# Reading a Binder Interface: Variants Against Helicobacter pylori Beta-Lactamase

Target, beta-lactamase from Helicobacter pylori (possibly one domain of it): MAEPNPEELFDLGMLSYDKQDFSKARKYFEKACGLNNGGGCGALGYLYDNGEGVEENLIKATQFYSKACGLKDGGGCFNLGRLYYFGEGVEKNLTKASQYFSKACGLNNSGGCGALGMQYEYGQGVKKNLIKATQFYSKACDLNNGRGCKNLGTLYYNGKGVEKDLTKADQYISKACKLGDQEACEALKEK
Starting binder, a 63-residue minibinder: MFRRRHARRFLRRFRRRVRRALRRGDKNAFTRADFLFVLFFLREFDNIPPDEELLEDFRRYFR

This is the structural model for those sequences.
Amino acid sequence: MAEPNPEELFDLGMLSYDKQDFSKARKYFEKACGLNNGGGCGALGYLYDNGEGVEENLIKATQFYSKACGLKDGGGCFNLGRLYYFGEGVEKNLTKASQYFSKACGLNNSGGCGALGMQYEYGQGVKKNLIKATQFYSKACDLNNGRGCKNLGTLYYNGKGVEKDLTKADQYISKACKLGDQEACEALKEK
Amino acid sequence: MFRRRHARRFLRRFRRRVRRALRRGDKNAFTRADFLFVLFFLREFDNIPPDEELLEDFRRYFR
């Protein structure tokens, strides 16, 4: 039988993870990451981040997320950005957080787009810029991120960074609700 | 990719930091934006509903 390629190793790791066999999952992810599979590296980062199959180690989580991000894994970039945002495993650095969220967003990671939008909305690690916040929330929403849609709808509702438009606000909040954003669903009930 | 995974460890770490700040009276440990980002990240993991204890810890912190 031929040896599994890096993507097959990653898939075997995911199957093992879904069965909660974290030791087996880790071994498959180690092999995948050693063959430069970004998903495998990102998955190792998740295991160390959460202490699953290994003792929690945020320094190692950072190292594996960094390798994953360098291998164009958007999830790795997103999680690395989160670690910099909160200073876990690394010194807190909101500027680096924005840089990694931006890279995640460029790799079509909807969470990265949403997080970057929030950084621009609140001026966290970047100069506050509601026009950019709107742009990144729009991309997050196009990538079906419910929180991104809800935040975009809220900006239209309040006329912040965009001209007030209650029709667009309702459309985006409705999409957010369909995507599982409970606050958006409750907002629709307010009539 | 790991949308089914629980970020319960992240939540526990953050709650410990909030409770530590509360005990020390450290008003500078967190901003309201930090709270919004925690809620954002919990939703990105799919498996972490808003925790009433976390919400109450934040209410106390910003009271």

Every structure here is a computed model, and every change in binding is a prediction, not a measurement.

The target's site is mostly helical. It offers aromatic side chains (Tyr17, Phe29, Tyr46, Phe78, Tyr85, Phe86, Tyr122), a small-residue stretch from Gly111 to Ala115, acidic residues (Asp49, Glu52, Glu56, Glu88) and two arginines, Arg82 and Arg147. The binder meets it with two helices. In the starting model, helix 1 sets Phe2 among the target's Met14, Tyr17, Phe29, Ala43 and Tyr46, while its Arg5, Arg9 and Arg13 pair with acidic residues. Helix 2 lays Phe37, Phe40 and Phe41 along the target's aromatic and small residues. Each variant below is compared with the running best, which at first is the starting design.

## Trial 1: E44V

I'd welcome your opinion on whether E44V pushes the affinity of the binder up or down. Glu44, on helix 2, rests against the target's Phe78 and hydrogen-bonds to its Asn145.

Prediction: Neither direction, it seems; the running best stays. Val44 keeps the Phe78 contact but loses the hydrogen bond. Elsewhere, the binder's Arg5 gains a hydrogen bond to the target's Gln20, which may help offset the loss.

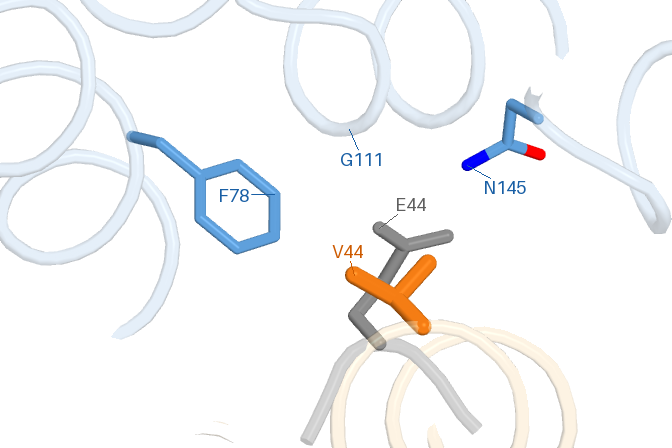
Close-up of E44V, with the old side chain gray, the new one orange and the target's Phe78, Gly111 and Asn145 blue. Each close-up shows one of several predicted models, with close polar atoms joined by dashes; only those that persist from model to model count as bonds in the text.

## Trial 2: R43T

What is the net effect on binding when the running best is altered to give the R43T variant? Arg43, on helix 2, lies along the target's Arg147, a residue of the same charge.

Prediction: No net effect is expected, and the running best is kept. Thr43 makes only slight contact with Arg147, and the binder's Phe2 loses its contact with Met14. Losing the contact and relieving the like charges may roughly cancel.

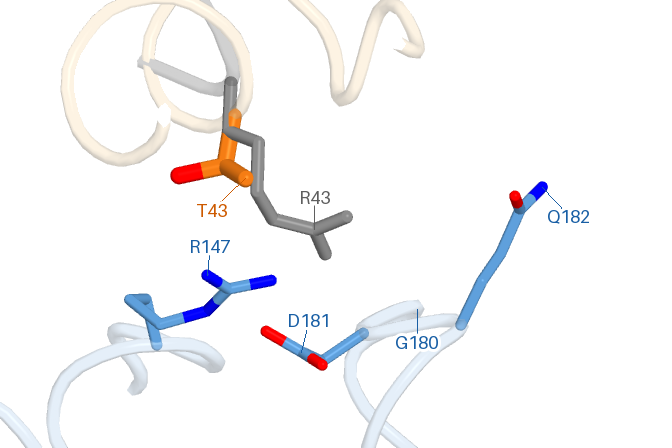
Close-up of R43T beside the target's Arg147, Gly180, Asp181 and Gln182.

## Trial 3: F10Y + A33S

Explain what F10Y + A33S does to the binding of the binder. Phe10, on helix 1, sits against the target's Arg82 and Phe86. Ala33, on helix 2, touches Tyr122 and Gln124.

Prediction: It impairs binding, so the running best stands. The variant's complex cannot be modelled with confidence, leaving no new contacts to interpret. Both replacements add a hydroxyl to a nonpolar side chain, which may suit these spots poorly, but the pair doesn't show which one matters.

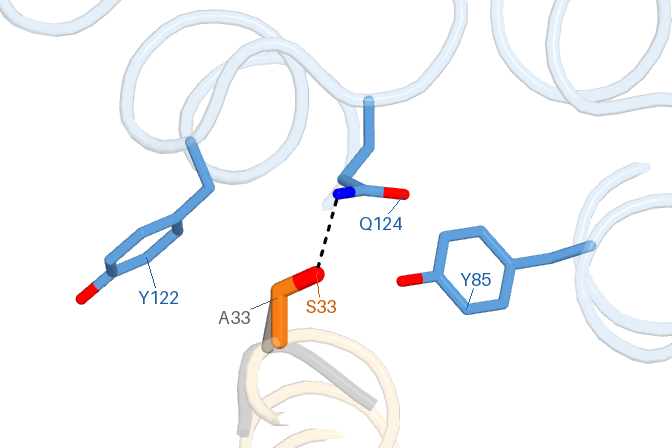
Close-up of A33S beside the target's Tyr85, Tyr122 and Gln124.

## Trial 4: R9T + V38I

How would R9T + V38I change the binder's engagement with the target? Arg9, on helix 1, packs on the target's Asn50 and forms a salt bridge with Glu56. Val38, on helix 2, touches Phe86.

Prediction: It leaves engagement unchanged, and the running best remains. Thr9 is too short and uncharged to keep the salt bridge, and only grazes Asp49, Asn50 and Glu56. Ile38 still meets Phe86, and the binder's Phe14 gains contact with Glu88, perhaps making up some of the difference.

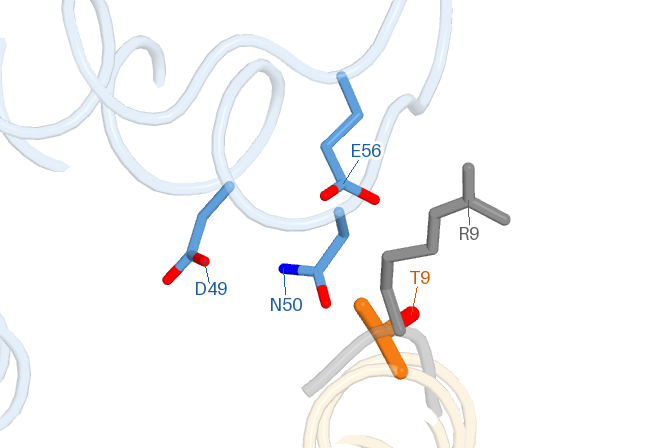
Close-up of R9T beside the target's Asp49, Asn50 and Glu56.

## Trial 5: H6V + F45Y

I'm worried H6V + F45Y might wreck binding. Should I be? His6, on helix 1, has only a slight contact with the target's Asn50. Phe45, near the end of helix 2, packs on Arg82.

Prediction: No, it should enhance it, and this variant becomes the running best. Val6 now packs on Tyr46, while its backbone hydrogen-bonds to Asn50. Tyr45 reaches Phe78, Asn79 and Arg82, with hydrogen bonds to the last two. A nonpolar side chain against Tyr46 and a hydroxyl near polar groups both make sense, though their shares can't be separated.

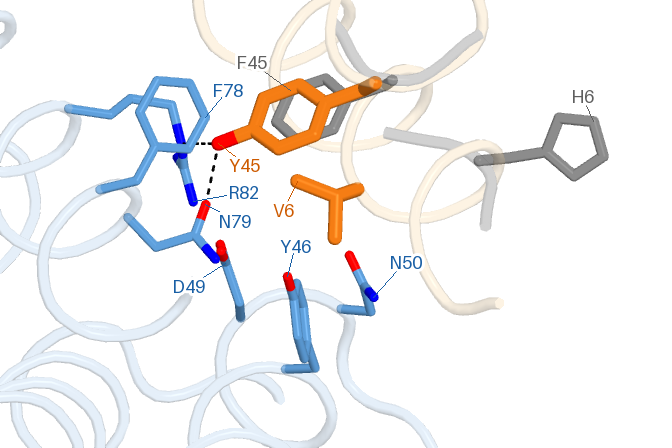
Close-up of H6V and F45Y, the old binder laid onto the new pose, with the target's Tyr46, Asp49, Asn50, Phe78, Asn79 and Arg82.

## Trial 6: F2M + F40Y

Does F2M + F40Y push the affinity of the binder up or down? Phe2 occupies the target's pocket of Met14, Tyr17, Phe29, Ala43 and Tyr46. Phe40, on helix 2, packs on Phe78, Gly111, Gly114, Ala115, Met118 and Arg147.

Prediction: Up, and the variant is the new running best. Met2 holds the whole pocket and adds Leu47, with a backbone hydrogen bond to Asn50. Tyr40 keeps its predecessor's packing, and its side chain hydrogen-bonds to the backbone of Gly111 and Ala115. That added polar contact is a plausible source of the gain, but Met2 may contribute too.

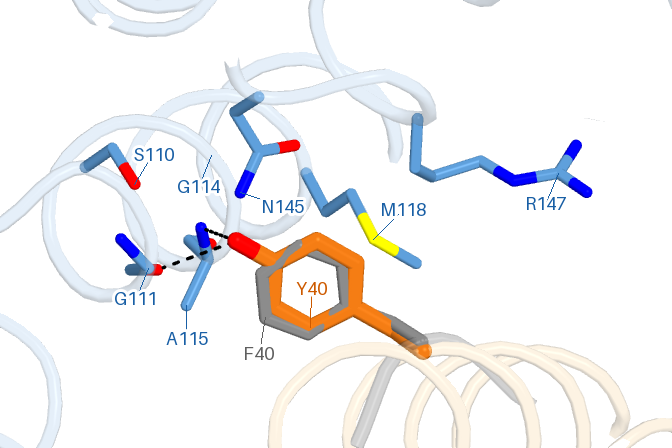
Close-up of F40Y beside the target's Ser110, Gly111, Gly114, Ala115, Met118, Asn145 and Arg147.

## Trial 7: M1Q + F37K

What is the net effect on binding when the running best becomes the M1Q + F37K variant? Met1, in the loop before helix 1, just brushes the target's Tyr17. Phe37, on helix 2, packs on Tyr85, Ala115, Met118 and Gln119.

Prediction: A large net loss in binding; the running best is unchanged. No reliable placement emerges for this variant, so its contacts can't be read. A charged lysine probably fits poorly where a phenylalanine met mostly nonpolar surfaces, though M1Q is not ruled out as a contributor.

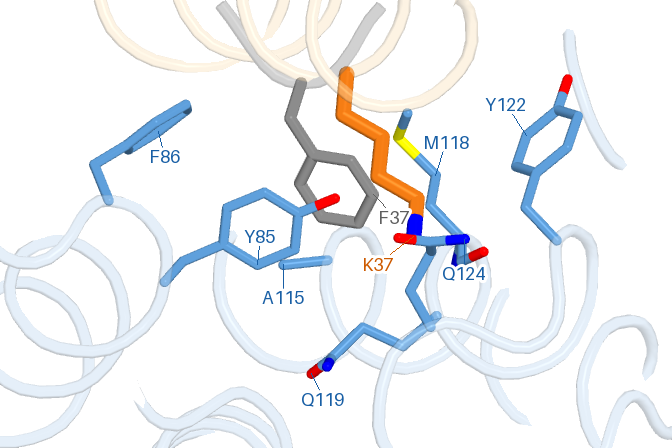
Close-up of F37K, the variant laid onto the earlier design's pose, with the target's Tyr85, Phe86, Ala115, Met118, Gln119, Tyr122 and Gln124.

## Trial 8: F10I

Explain what F10I does to the binding of the binder. Phe10 still packs on the target's Arg82 and Phe86.

Prediction: It impairs binding severely, and the running best holds its place. Ile10 keeps Arg82 but loses Phe86, and the backbone hydrogen bond from the binder's Val6 to Asn50 disappears. As the only replacement here, it suggests that the flat aromatic ring matters at this position.

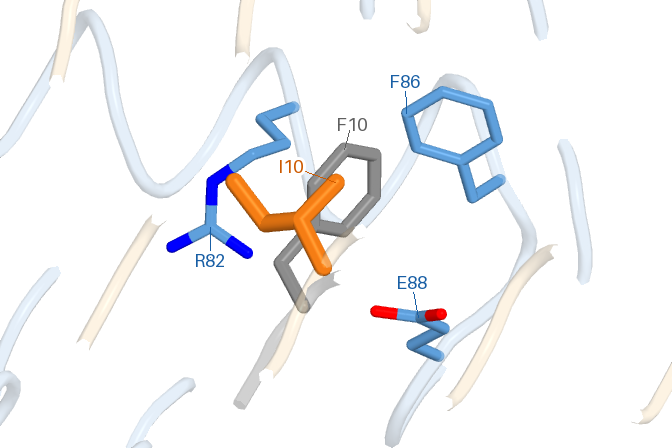
Close-up of F10I beside the target's Arg82, Phe86 and Glu88.

## Trial 9: L36A

How would L36A change the binder's engagement with the target? Leu36, on helix 2, packs on Tyr122.

Prediction: It leaves engagement unchanged, so the running best carries on. Ala36 is smaller but still meets Tyr122, and the neighboring Ala33 of the binder now touches that ring as well, which may cover for the lost bulk.

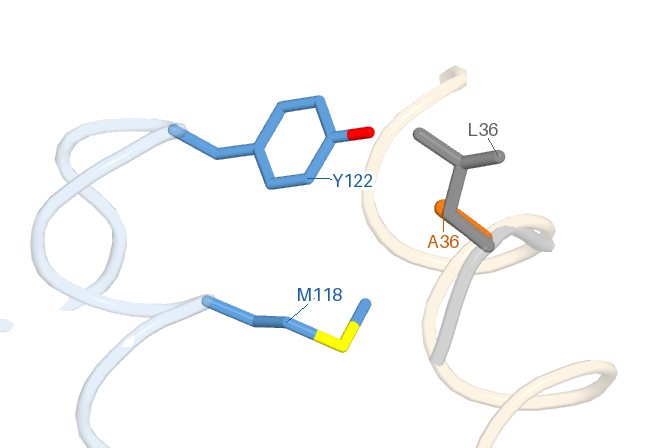
Close-up of L36A beside the target's Met118 and Tyr122.

## Trial 10: R9L + F37I + F41D

Should I be worried that R9L + F37I + F41D might wreck binding? Arg9 packs on the target's Asn50 and pairs with Glu56. Phe37 spans Tyr85, Ala115, Met118 and Gln119. Phe41, also on helix 2, sits among Phe78, Arg82, Phe86 and Phe101.

Prediction: No, it seems to leave binding alone, and the running best stays. The whole pose shifts: Leu9 keeps Asn50, Ile37 keeps Tyr85 and Met118, and Asp41 lies against Gly114 and Ala115. The binder's Arg5 gives up its salt bridge with Glu52, while Val6 swaps Tyr46 for Phe78 and Arg82. With so much moving, the contacts don't explain the balance.

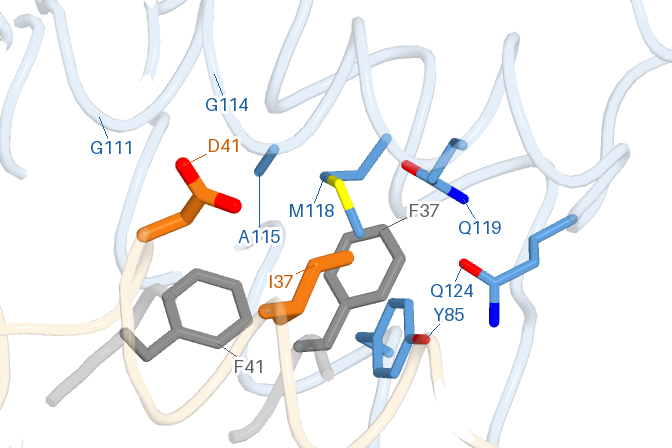
Close-up of F37I and F41D beside the target's Tyr85, Gly111, Gly114, Ala115, Met118, Gln119 and Gln124.

## Trial 11: M1S

Would you say M1S pushes the affinity of the binder up or down? Met1 has only marginal contact with the target's Tyr17.

Prediction: Up, and this variant becomes the running best. Ser1 has the same marginal contact with Tyr17, so the contacts don't account for the gain.

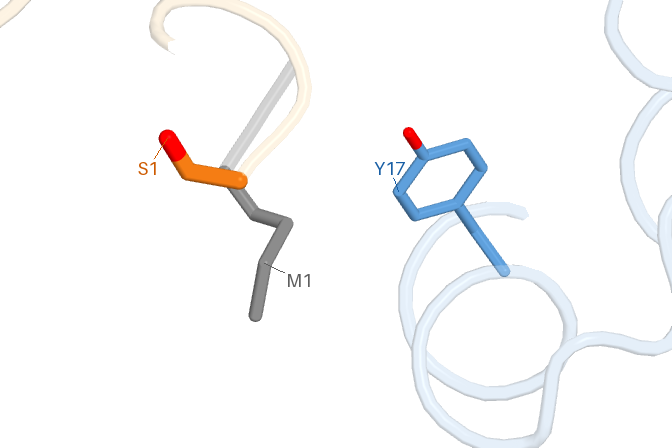
Close-up of M1S beside the target's Tyr17.

## Trial 12: D34P + F41N + Y45F

What is the net effect on binding when the running best takes on D34P + F41N + Y45F? Asp34, on helix 2, forms a salt bridge with the target's Lys92. Phe41 packs among Phe78, Arg82, Phe86 and Phe101. Tyr45 packs on Phe78, Asn79 and Arg82 and hydrogen-bonds to the last two.

Prediction: A large net loss in binding, leaving the running best in place. The model finds no trustworthy pose. Proline tends to disrupt helices, which may be part of the problem, but the three replacements can't be untangled.

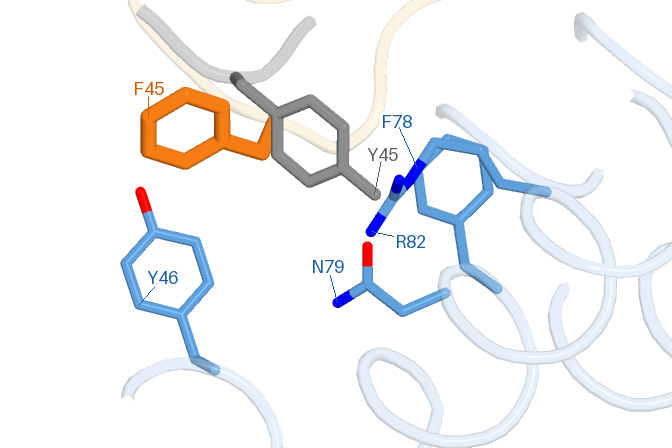
Close-up of Y45F beside the target's Tyr46, Phe78, Asn79 and Arg82.

## Trial 13: F37L + R43A + E44V

Explain what F37L + R43A + E44V does to the binding of the binder. Phe37 packs on the target's Tyr85, Ala115, Met118 and Gln119. Arg43 lies near the like-charged Arg147 but also forms a salt bridge with Glu183. Glu44 touches Phe78 and Gly111 and hydrogen-bonds to Asn145.

Prediction: It enhances binding, and the variant becomes the running best. Leu37 keeps Tyr85 and Met118, Ala43 still touches Arg147, and Val44 stays on Phe78. The binder's Tyr40 now hydrogen-bonds to Asn145, and its Asp34 to Tyr85. These new polar contacts may outweigh those lost, but no single replacement can claim the gain.

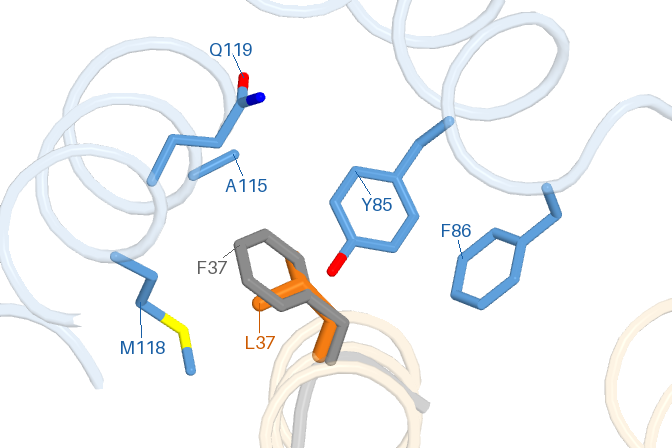
Close-up of F37L beside the target's Tyr85, Phe86, Ala115, Met118 and Gln119.

## Trial 14: M2S + F14Y

How would M2S + F14Y change the binder's engagement with the target? Met2 fills the pocket of Met14, Tyr17, Phe29, Ala43 and Tyr46. Phe14, on helix 1, packs on Phe86.

Prediction: It weakens engagement greatly, and the running best is retained. Ser2 touches only Tyr17, whereas Tyr14 keeps Phe86. The binder's Val6 also loses Asp49 and its backbone hydrogen bond to Asn50. A small, polar serine leaving the pocket largely empty is the likelier cause, though F14Y isn't tested alone.

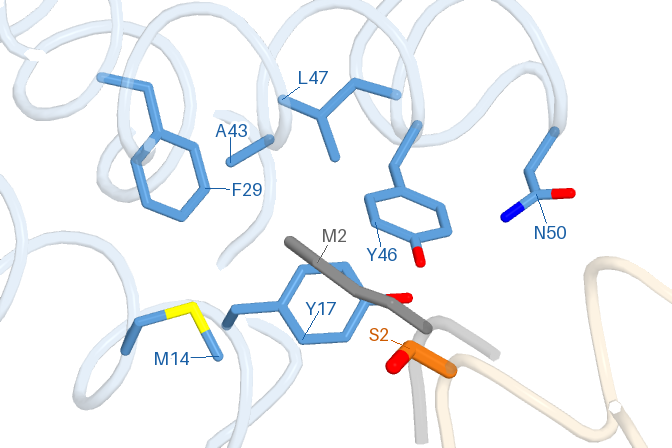
Close-up of M2S beside the target's Met14, Tyr17, Phe29, Ala43, Tyr46, Leu47 and Asn50.

## Trial 15: R3E

Might R3E wreck binding, and should I be worried? Arg3, on helix 1, packs on the target's Tyr46.

Prediction: No, it seems to leave binding alone, and the running best stays. Glu3 still packs on Tyr46, so contact with the ring appears to matter more here than the sign of the charge.

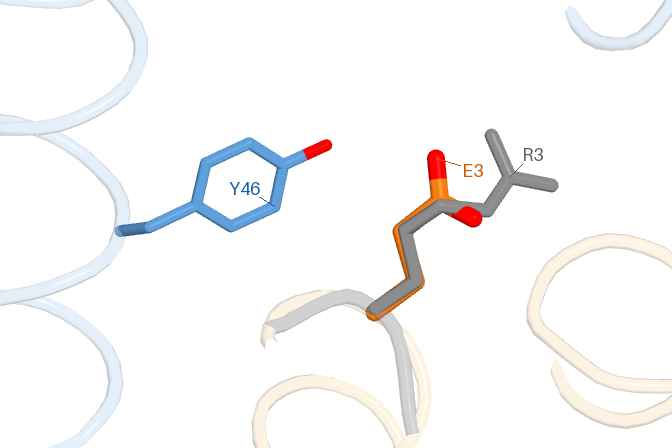
Close-up of R3E beside the target's Tyr46.

## The final design

The overall best is the variant from trial 13, predicted to bind far better than the starting design. It carries M1S, F2M, H6V, F37L, F40Y, R43A, E44V and F45Y.

Final binder: SMRRRVARRFLRRFRRRVRRALRRGDKNAFTRADFLLVLYFLAVYDNIPPDEELLEDFRRYFR

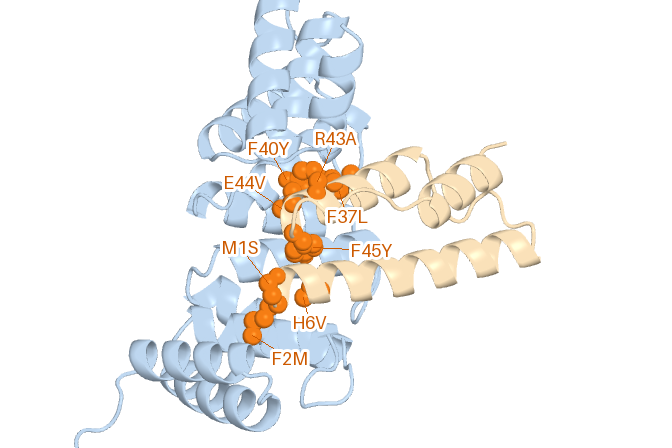
The whole final complex, target pale blue and binder pale orange, with the side chains that differ from the start as orange spheres.

## What this target wants from a binder

The predictions favor a nonpolar anchor at each end of helix 1's contact surface. Position 2 wants a long nonpolar side chain for the pocket around Tyr17, Phe29 and Tyr46; serine there coincides with a large predicted loss. Position 10 wants phenylalanine against Arg82 and Phe86: isoleucine alone is predicted to be much worse, and tyrosine appears in a losing pair. Between them, valine at position 6 suits Tyr46.

On helix 2, tyrosines at 40 and 45 combine ring packing with hydrogen bonds, and both arrive in predicted gains, though always with a partner. Position 37 accepts leucine, and isoleucine appears in a neutral variant; lysine is best avoided. Position 41 is less clear, since aspartate comes with a shifted pose and asparagine with a failing trio.

Other positions look forgiving. Arg9's salt bridge seems dispensable in two mixed variants, and single replacements at 3, 36, 43 and 44 are predicted to be neutral. Arg5 and Arg13 face acidic residues in the final model, which makes chemical sense, but neither is tested. The advice, then, is to fill the aromatic pockets, place hydroxyls where polar partners wait, and be wary of charge at position 37, of small polar residues at position 2 and of proline within helix 2.